# A minibinder against an Enterococcus DUF3788 domain-containing protein

Our starting design was a 94-residue minibinder that laid its second helix across the strands and loops of its target, a DUF3788 domain-containing protein from Enterococcus. Nothing here was made or tested at the bench: structures and outcomes alike were computed.

Target sequence: MDTNWQEKFSIDNQPTLEQMKKFGADTYFERLLDYLSEEYQPKFSIEYSKEKGKFGGWHLKAKRYGGNFGTIYFREGSVRMMVVVSDLFEEELSESIPLMSEQVQKTFNESKPVMGGYWFIVDANSEQAFEDLQYLIALRVRKLRKK

Starting design: GEEELRRAAYDFLRQFLYDLEDEVRRSGAATPESLRYLAGLRFFLDDEEEDLTAREVVVGTRNLINDFKKAFRGSPAVVRFLERKMREFEALVA

On helix 2, binder Leu41, Phe43 and Phe44 covered a hydrophobic surface that included target Phe55, Met82 and Trp119. Farther along, binder Asp47, Glu48 and Asp51 met a basic region formed by target Lys61, Arg140 and Lys147. Helices 1 and 3 reached the target loop carrying Val114 and Met115.

Each candidate was built on, and compared with, the best design so far, which I'll call the template. All edits were to the binder.

## 1. Phe43→Glu

I'd call Phe43→Glu neutral for predicted binding. The helix 2 phenylalanine had rested against target Phe55, His59 and Met82, and glutamate kept only Phe55. The ring was apparently dispensable, but the template stayed as it was.

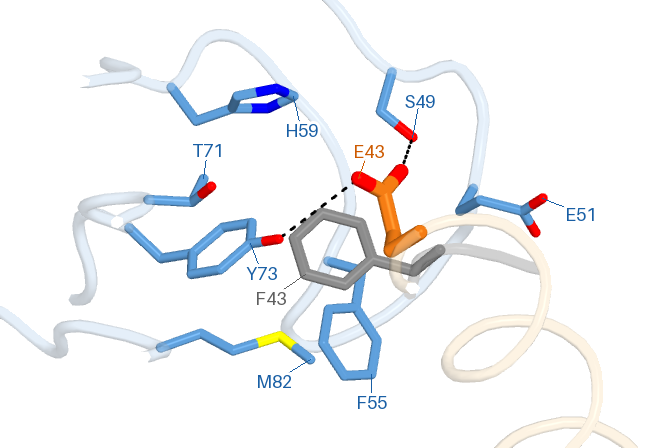
Phe43→Glu near target Phe55, His59 and Met82, with the old side chain gray, the new one orange and target residues blue. Here and below, any dashes link polar atoms that lie close in one sampled model; the text goes by what most predictions agree on, which may be fewer bonds.

## 2. Asp47→Asn

Predicted affinity after Asp47→Asn stood above the template's. This helix 2 residue gave up its salt bridge to target Lys61, kept its hydrogen bonds to Asn68 and Thr71, and added a bond from its backbone to Asn68. Perhaps a neutral amide was cheaper than a charge to bury beside target Met82. This became the template.

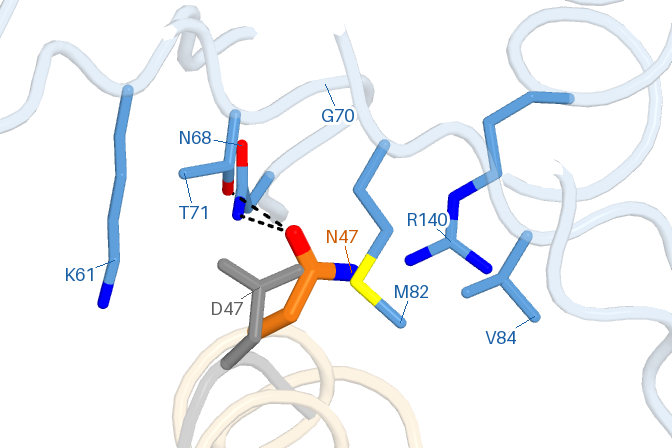
Asp47→Asn among target Lys61, Asn68, Thr71 and Met82.

## 3. Gly40→Tyr and Gly60→Trp

For Gly40→Tyr with Gly60→Trp, the prediction was a large loss of affinity. Gly40 on helix 2 had grazed target Phe55 and Trp119, and Gly60 on helix 3 had grazed Met115. The candidate could not be placed reliably on the target. Large rings may have lacked room, though I couldn't blame either alone.

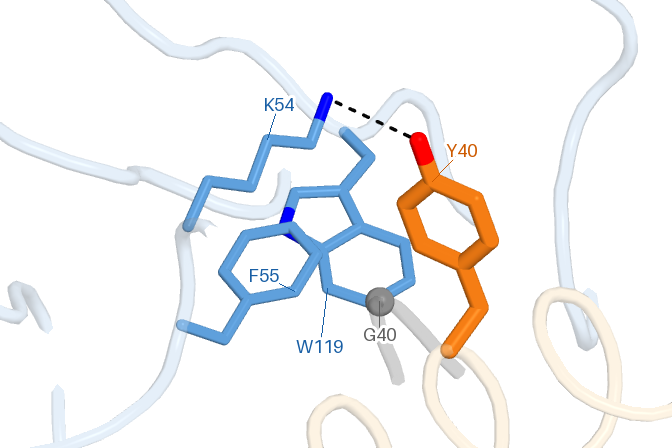
Gly40→Tyr beside target Lys54, Phe55 and Trp119.

## 4. Arg36→Phe and Leu52→Gln

The candidate with Arg36→Phe and Leu52→Gln performed on par with the template in the predictions. On helix 2, phenylalanine settled against target Lys54 and Phe55, where arginine had only brushed Phe55. In the binder's loop, glutamine loosened the contact with target Met115. A gain and a loss may have cancelled, and neither edit was kept.

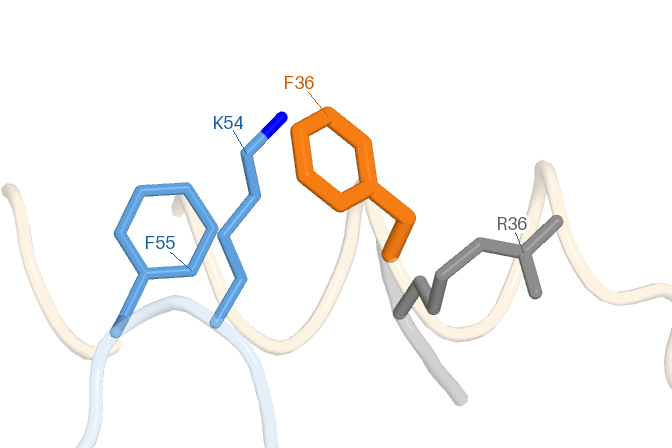
Arg36→Phe beside target Lys54 and Phe55.

## 5. Phe43→Tyr and Leu52→Lys

Carrying Phe43→Tyr and Leu52→Lys, the modelled complex appeared less stable than the template's. Tyrosine gained a hydrogen bond to target Tyr73 but lost contact with His59, Thr71 and Met82. Lysine still lay against target Met115, bringing a charge to a hydrophobic neighbor. Either could have been the cost, and both were dropped.

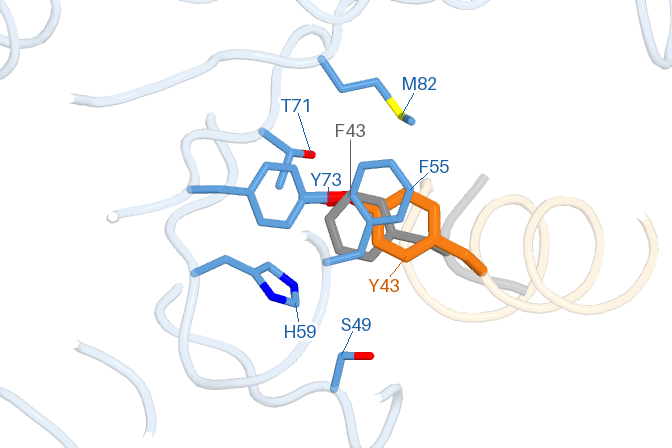
Phe43→Tyr among target Phe55, His59, Tyr73 and Met82.

## 6. Phe43→Glu and Glu56→Leu

After Phe43→Glu and Glu56→Leu, predicted binding was, tentatively, improved. Glu43 gave up the ring's contacts with target His59, Thr71 and Met82 but hydrogen-bonded to Ser49 and Tyr73. On helix 3, Leu56 only skimmed target Met115, as the glutamate had, while binder Tyr37 gained packing against target Trp119.

Remember that Phe43→Glu alone had been neutral, though on a different template, so I couldn't divide the credit. Both edits went forward.

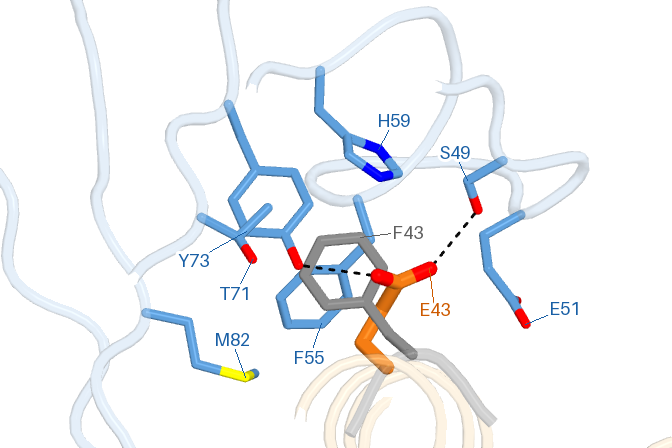
Phe43→Glu among target Ser49, Glu51, Phe55 and Tyr73.

## 7. Ala39→Val

I'd call Ala39→Val neutral for computed binding. On helix 2, valine leaned on target Glu51 and Phe55, which alanine had scarcely reached. The added contact brought no evident benefit, so alanine stayed.

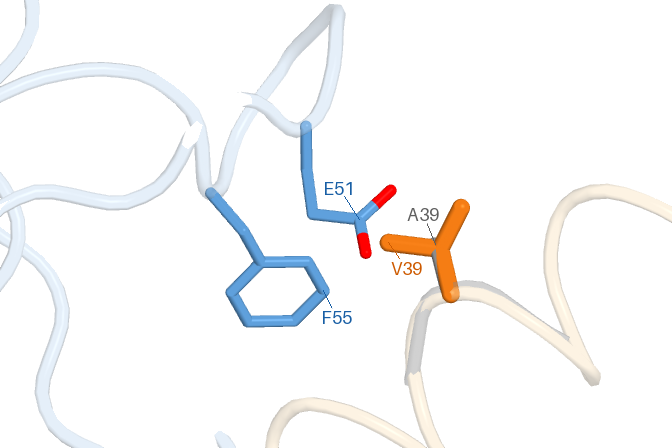
Ala39→Val beside target Glu51 and Phe55.

## 8. Leu45→Arg and Leu56→Ser

Expected affinity after Leu45→Arg and Leu56→Ser stood far below the template's. Leu45 on helix 2 had pressed against target Met115, with Leu56 at that residue's edge. No dependable pose emerged, so I can only infer that replacing hydrophobic groups with charged or polar ones suited the methionine poorly.

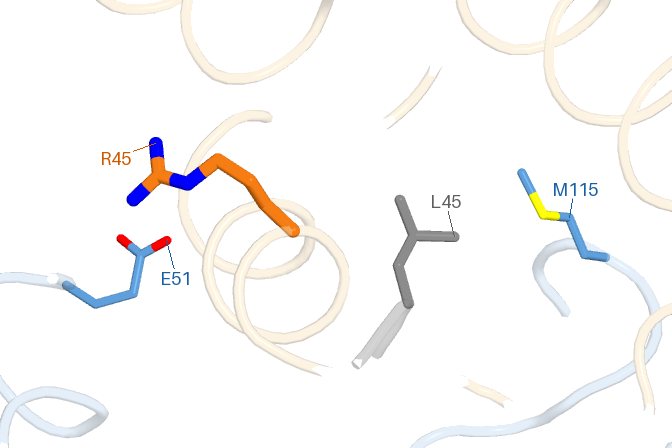
Leu45→Arg near target Glu51 and Met115, with the variant laid onto the earlier design's pose.

## 9. Gly60→Ala

For Gly60→Ala, the predicted outcome was a large loss of affinity. Just a methyl group, added where helix 3 passed target Met115, left the binder without a convincing placement. Alanine usually favors helices, so I suspected crowding, against the target or within the binder. That would also fit the earlier tryptophan here.

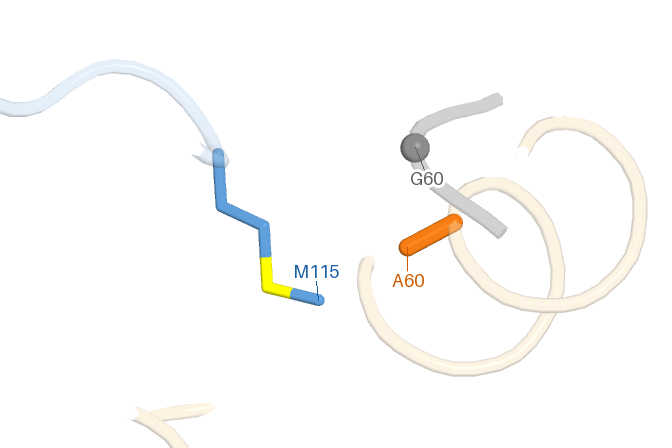
Gly60→Ala beside target Met115.

## 10. Leu41→Phe

The Leu41→Phe candidate was predicted to perform on par with the template. The ring kept leucine's contact with target Trp119 and reached Val114 and Met115. But look at its helix 2 neighbors: Phe44 lost target Val114, and Leu45 lost Met115. Packing seemed merely redistributed, and leucine stayed.

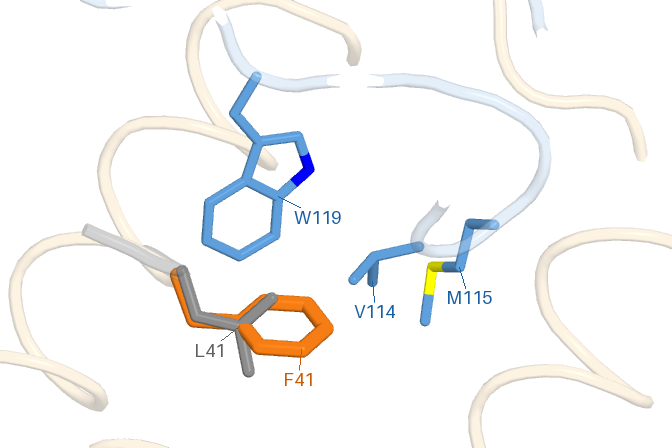
Leu41→Phe among target Val114, Met115 and Trp119.

## 11. Leu13→Val

Carrying Leu13→Val, the computed complex appeared more stable than the template's. Both side chains reached target Met115 from helix 1. Elsewhere, binder Leu41 gained target Val114, while binder Arg42 and Glu43 lost packing against target Glu51 and Tyr73, respectively. The smaller residue may have let the binder settle differently, but the contacts gave no clear explanation. Val13 entered the template.

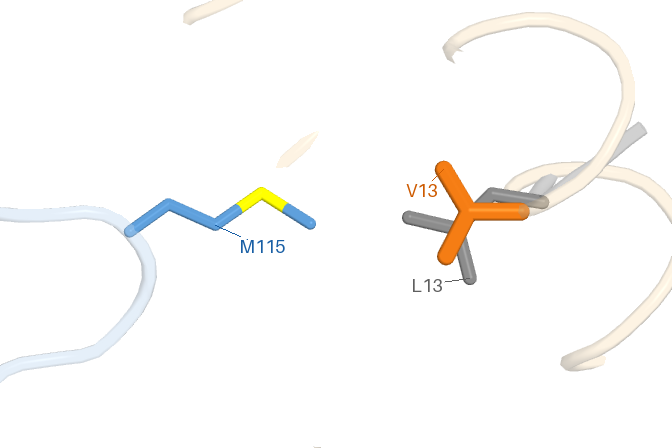
Leu13→Val beside target Met115.

## 12. Glu43→Gln and Asp51→Glu

After Glu43→Gln and Asp51→Glu, modelled binding was tentatively improved. Binder Glu43 had sat near the target's Glu51, a like charge. Glutamine removed that pairing, lost the hydrogen bond to target Ser49, kept the one to Tyr73, and packed against Phe55, Tyr73 and Met82.

At the end of helix 2, the binder's own new Glu51 kept the salt bridge to target Lys147 and lay along that lysine, but lost the bridge to Arg140. Relief of repulsion was a plausible contributor, though neither edit was tried alone. Both were carried forward.

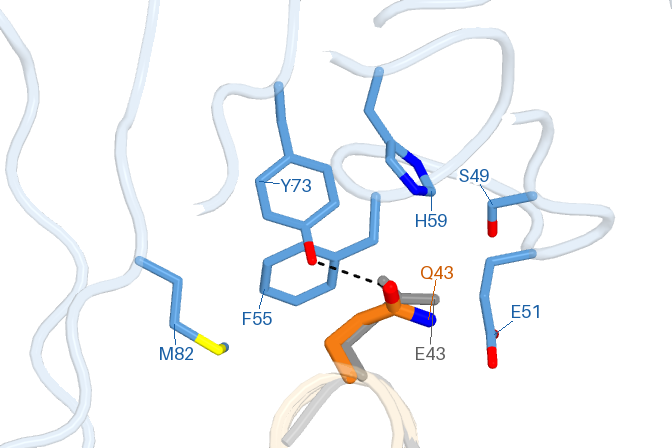
Glu43→Gln among target Ser49, Glu51, Tyr73 and Met82.

## 13. Gln43→Leu

I'd call Gln43→Leu neutral for predicted binding. Leucine kept the packing against target Phe55, Tyr73 and Met82 without the hydrogen bond. Binder Asp46 and Asn47 gained hydrogen bonds involving backbone atoms, while Val13 and Leu64 lost touch with the target's Val114–Met115 loop. These shifts may have balanced, and glutamine remained.

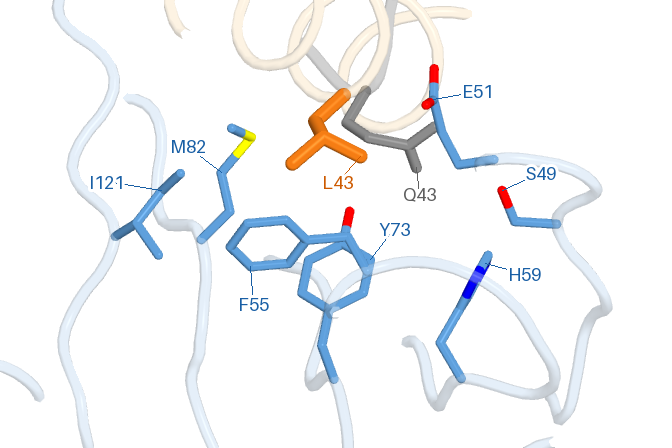
Gln43→Leu among target Phe55, Tyr73 and Met82.

## 14. Tyr18→Leu and Leu56→Phe

Predicted affinity after Tyr18→Leu and Leu56→Phe stood far below the template's. Tyr18 on helix 1 had hydrogen-bonded to target Glu51, and Leu56 by now rested against Met115. Leucine could not make that bond, and phenylalanine may have crowded the methionine. With paired edits and no trustworthy pose, the cause stayed open.

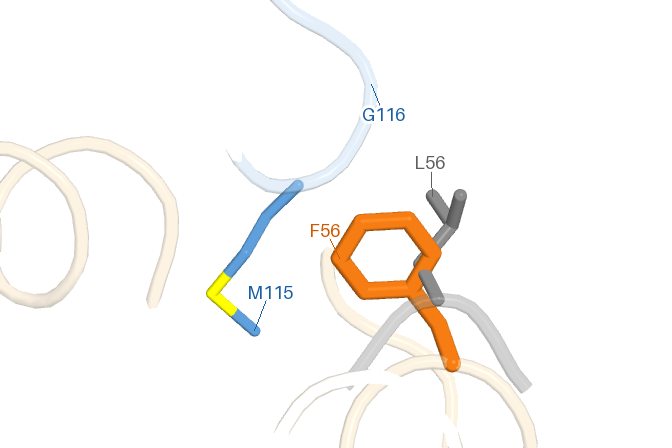
Leu56→Phe beside target Met115 and Gly116.

## 15. Gln43→Met

For Gln43→Met, the prediction was essentially no change in affinity. Methionine kept target Phe55 and Tyr73, traded Met82 for Glu51, and gave up the hydrogen bond to Tyr73. As with leucine, that bond seemed optional. The template was unchanged.

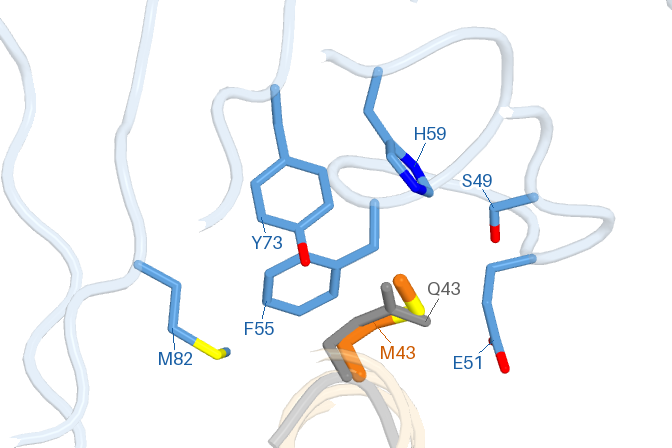
Gln43→Met among target Glu51, Phe55, Tyr73 and Met82.

## 16. Tyr37→Arg and Glu51→Gln

The candidate with Tyr37→Arg and Glu51→Gln performed worse than the template in the predictions. On helix 2, arginine hardly reached target Trp119, where tyrosine had packed. Binder Gln51 found a hydrogen bond to the backbone of target Asn68 but lost the Lys147 salt bridge. Binder Gln43 also lost packing against target Tyr73 and Met82. Any of these losses could have mattered, and neither edit was kept.

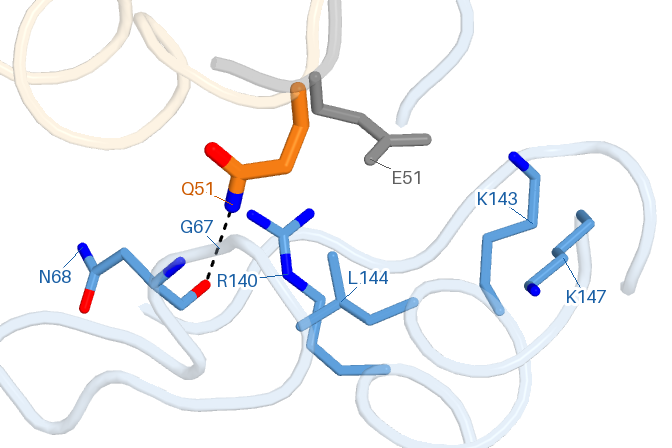
Binder Glu51→Gln among target Asn68, Arg140, Leu144 and Lys147.

## The resulting design

Candidate 12 ranked best in the series, with predicted binding far better than the start's. It differed by Leu13→Val, Phe43→Gln, Asp47→Asn, Asp51→Glu and Glu56→Leu, and its interface was modelled with confidence.

Final design: GEEELRRAAYDFVRQFLYDLEDEVRRSGAATPESLRYLAGLRQFLDNEEEELTARLVVVGTRNLINDFKKAFRGSPAVVRFLERKMREFEALVA

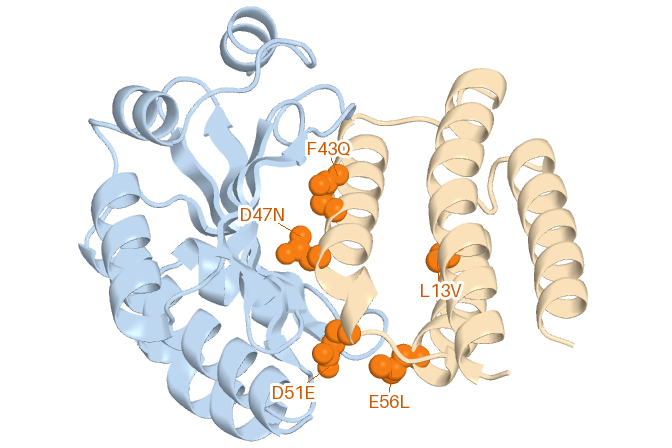
The whole final complex, with the target pale blue, the binder pale orange and side chains that differ from the start as orange spheres.

So what did this target want? The predictions favored hydrophobic cover for its Val114, Met115 and Trp119, supplied by binder Tyr37 and Phe44 and by aliphatic side chains at 13, 41, 45, 52, 56 and 64. Size mattered here: valine beat leucine at 13, and glycine far outranked alanine at 60.

In the middle of helix 2, they favored a neutral amide at 47, bonding to target Asn68 and Thr71. Position 43 was permissive, with glutamine, leucine and methionine about equal. Around these, the best design held acids at 48 and 51 facing target Arg140 and Lys147, and Tyr18 and Arg42 facing target Glu51.

The predictions argued against enlarging binder Gly60. Less certainly, because those edits came in pairs, they disfavored large rings at 40 and 56, charged or polar groups at 45 and 56, and loss of Tyr18, Tyr37 or the acid at 51. Extra contact alone, as at 39 and 41, brought no predicted gain.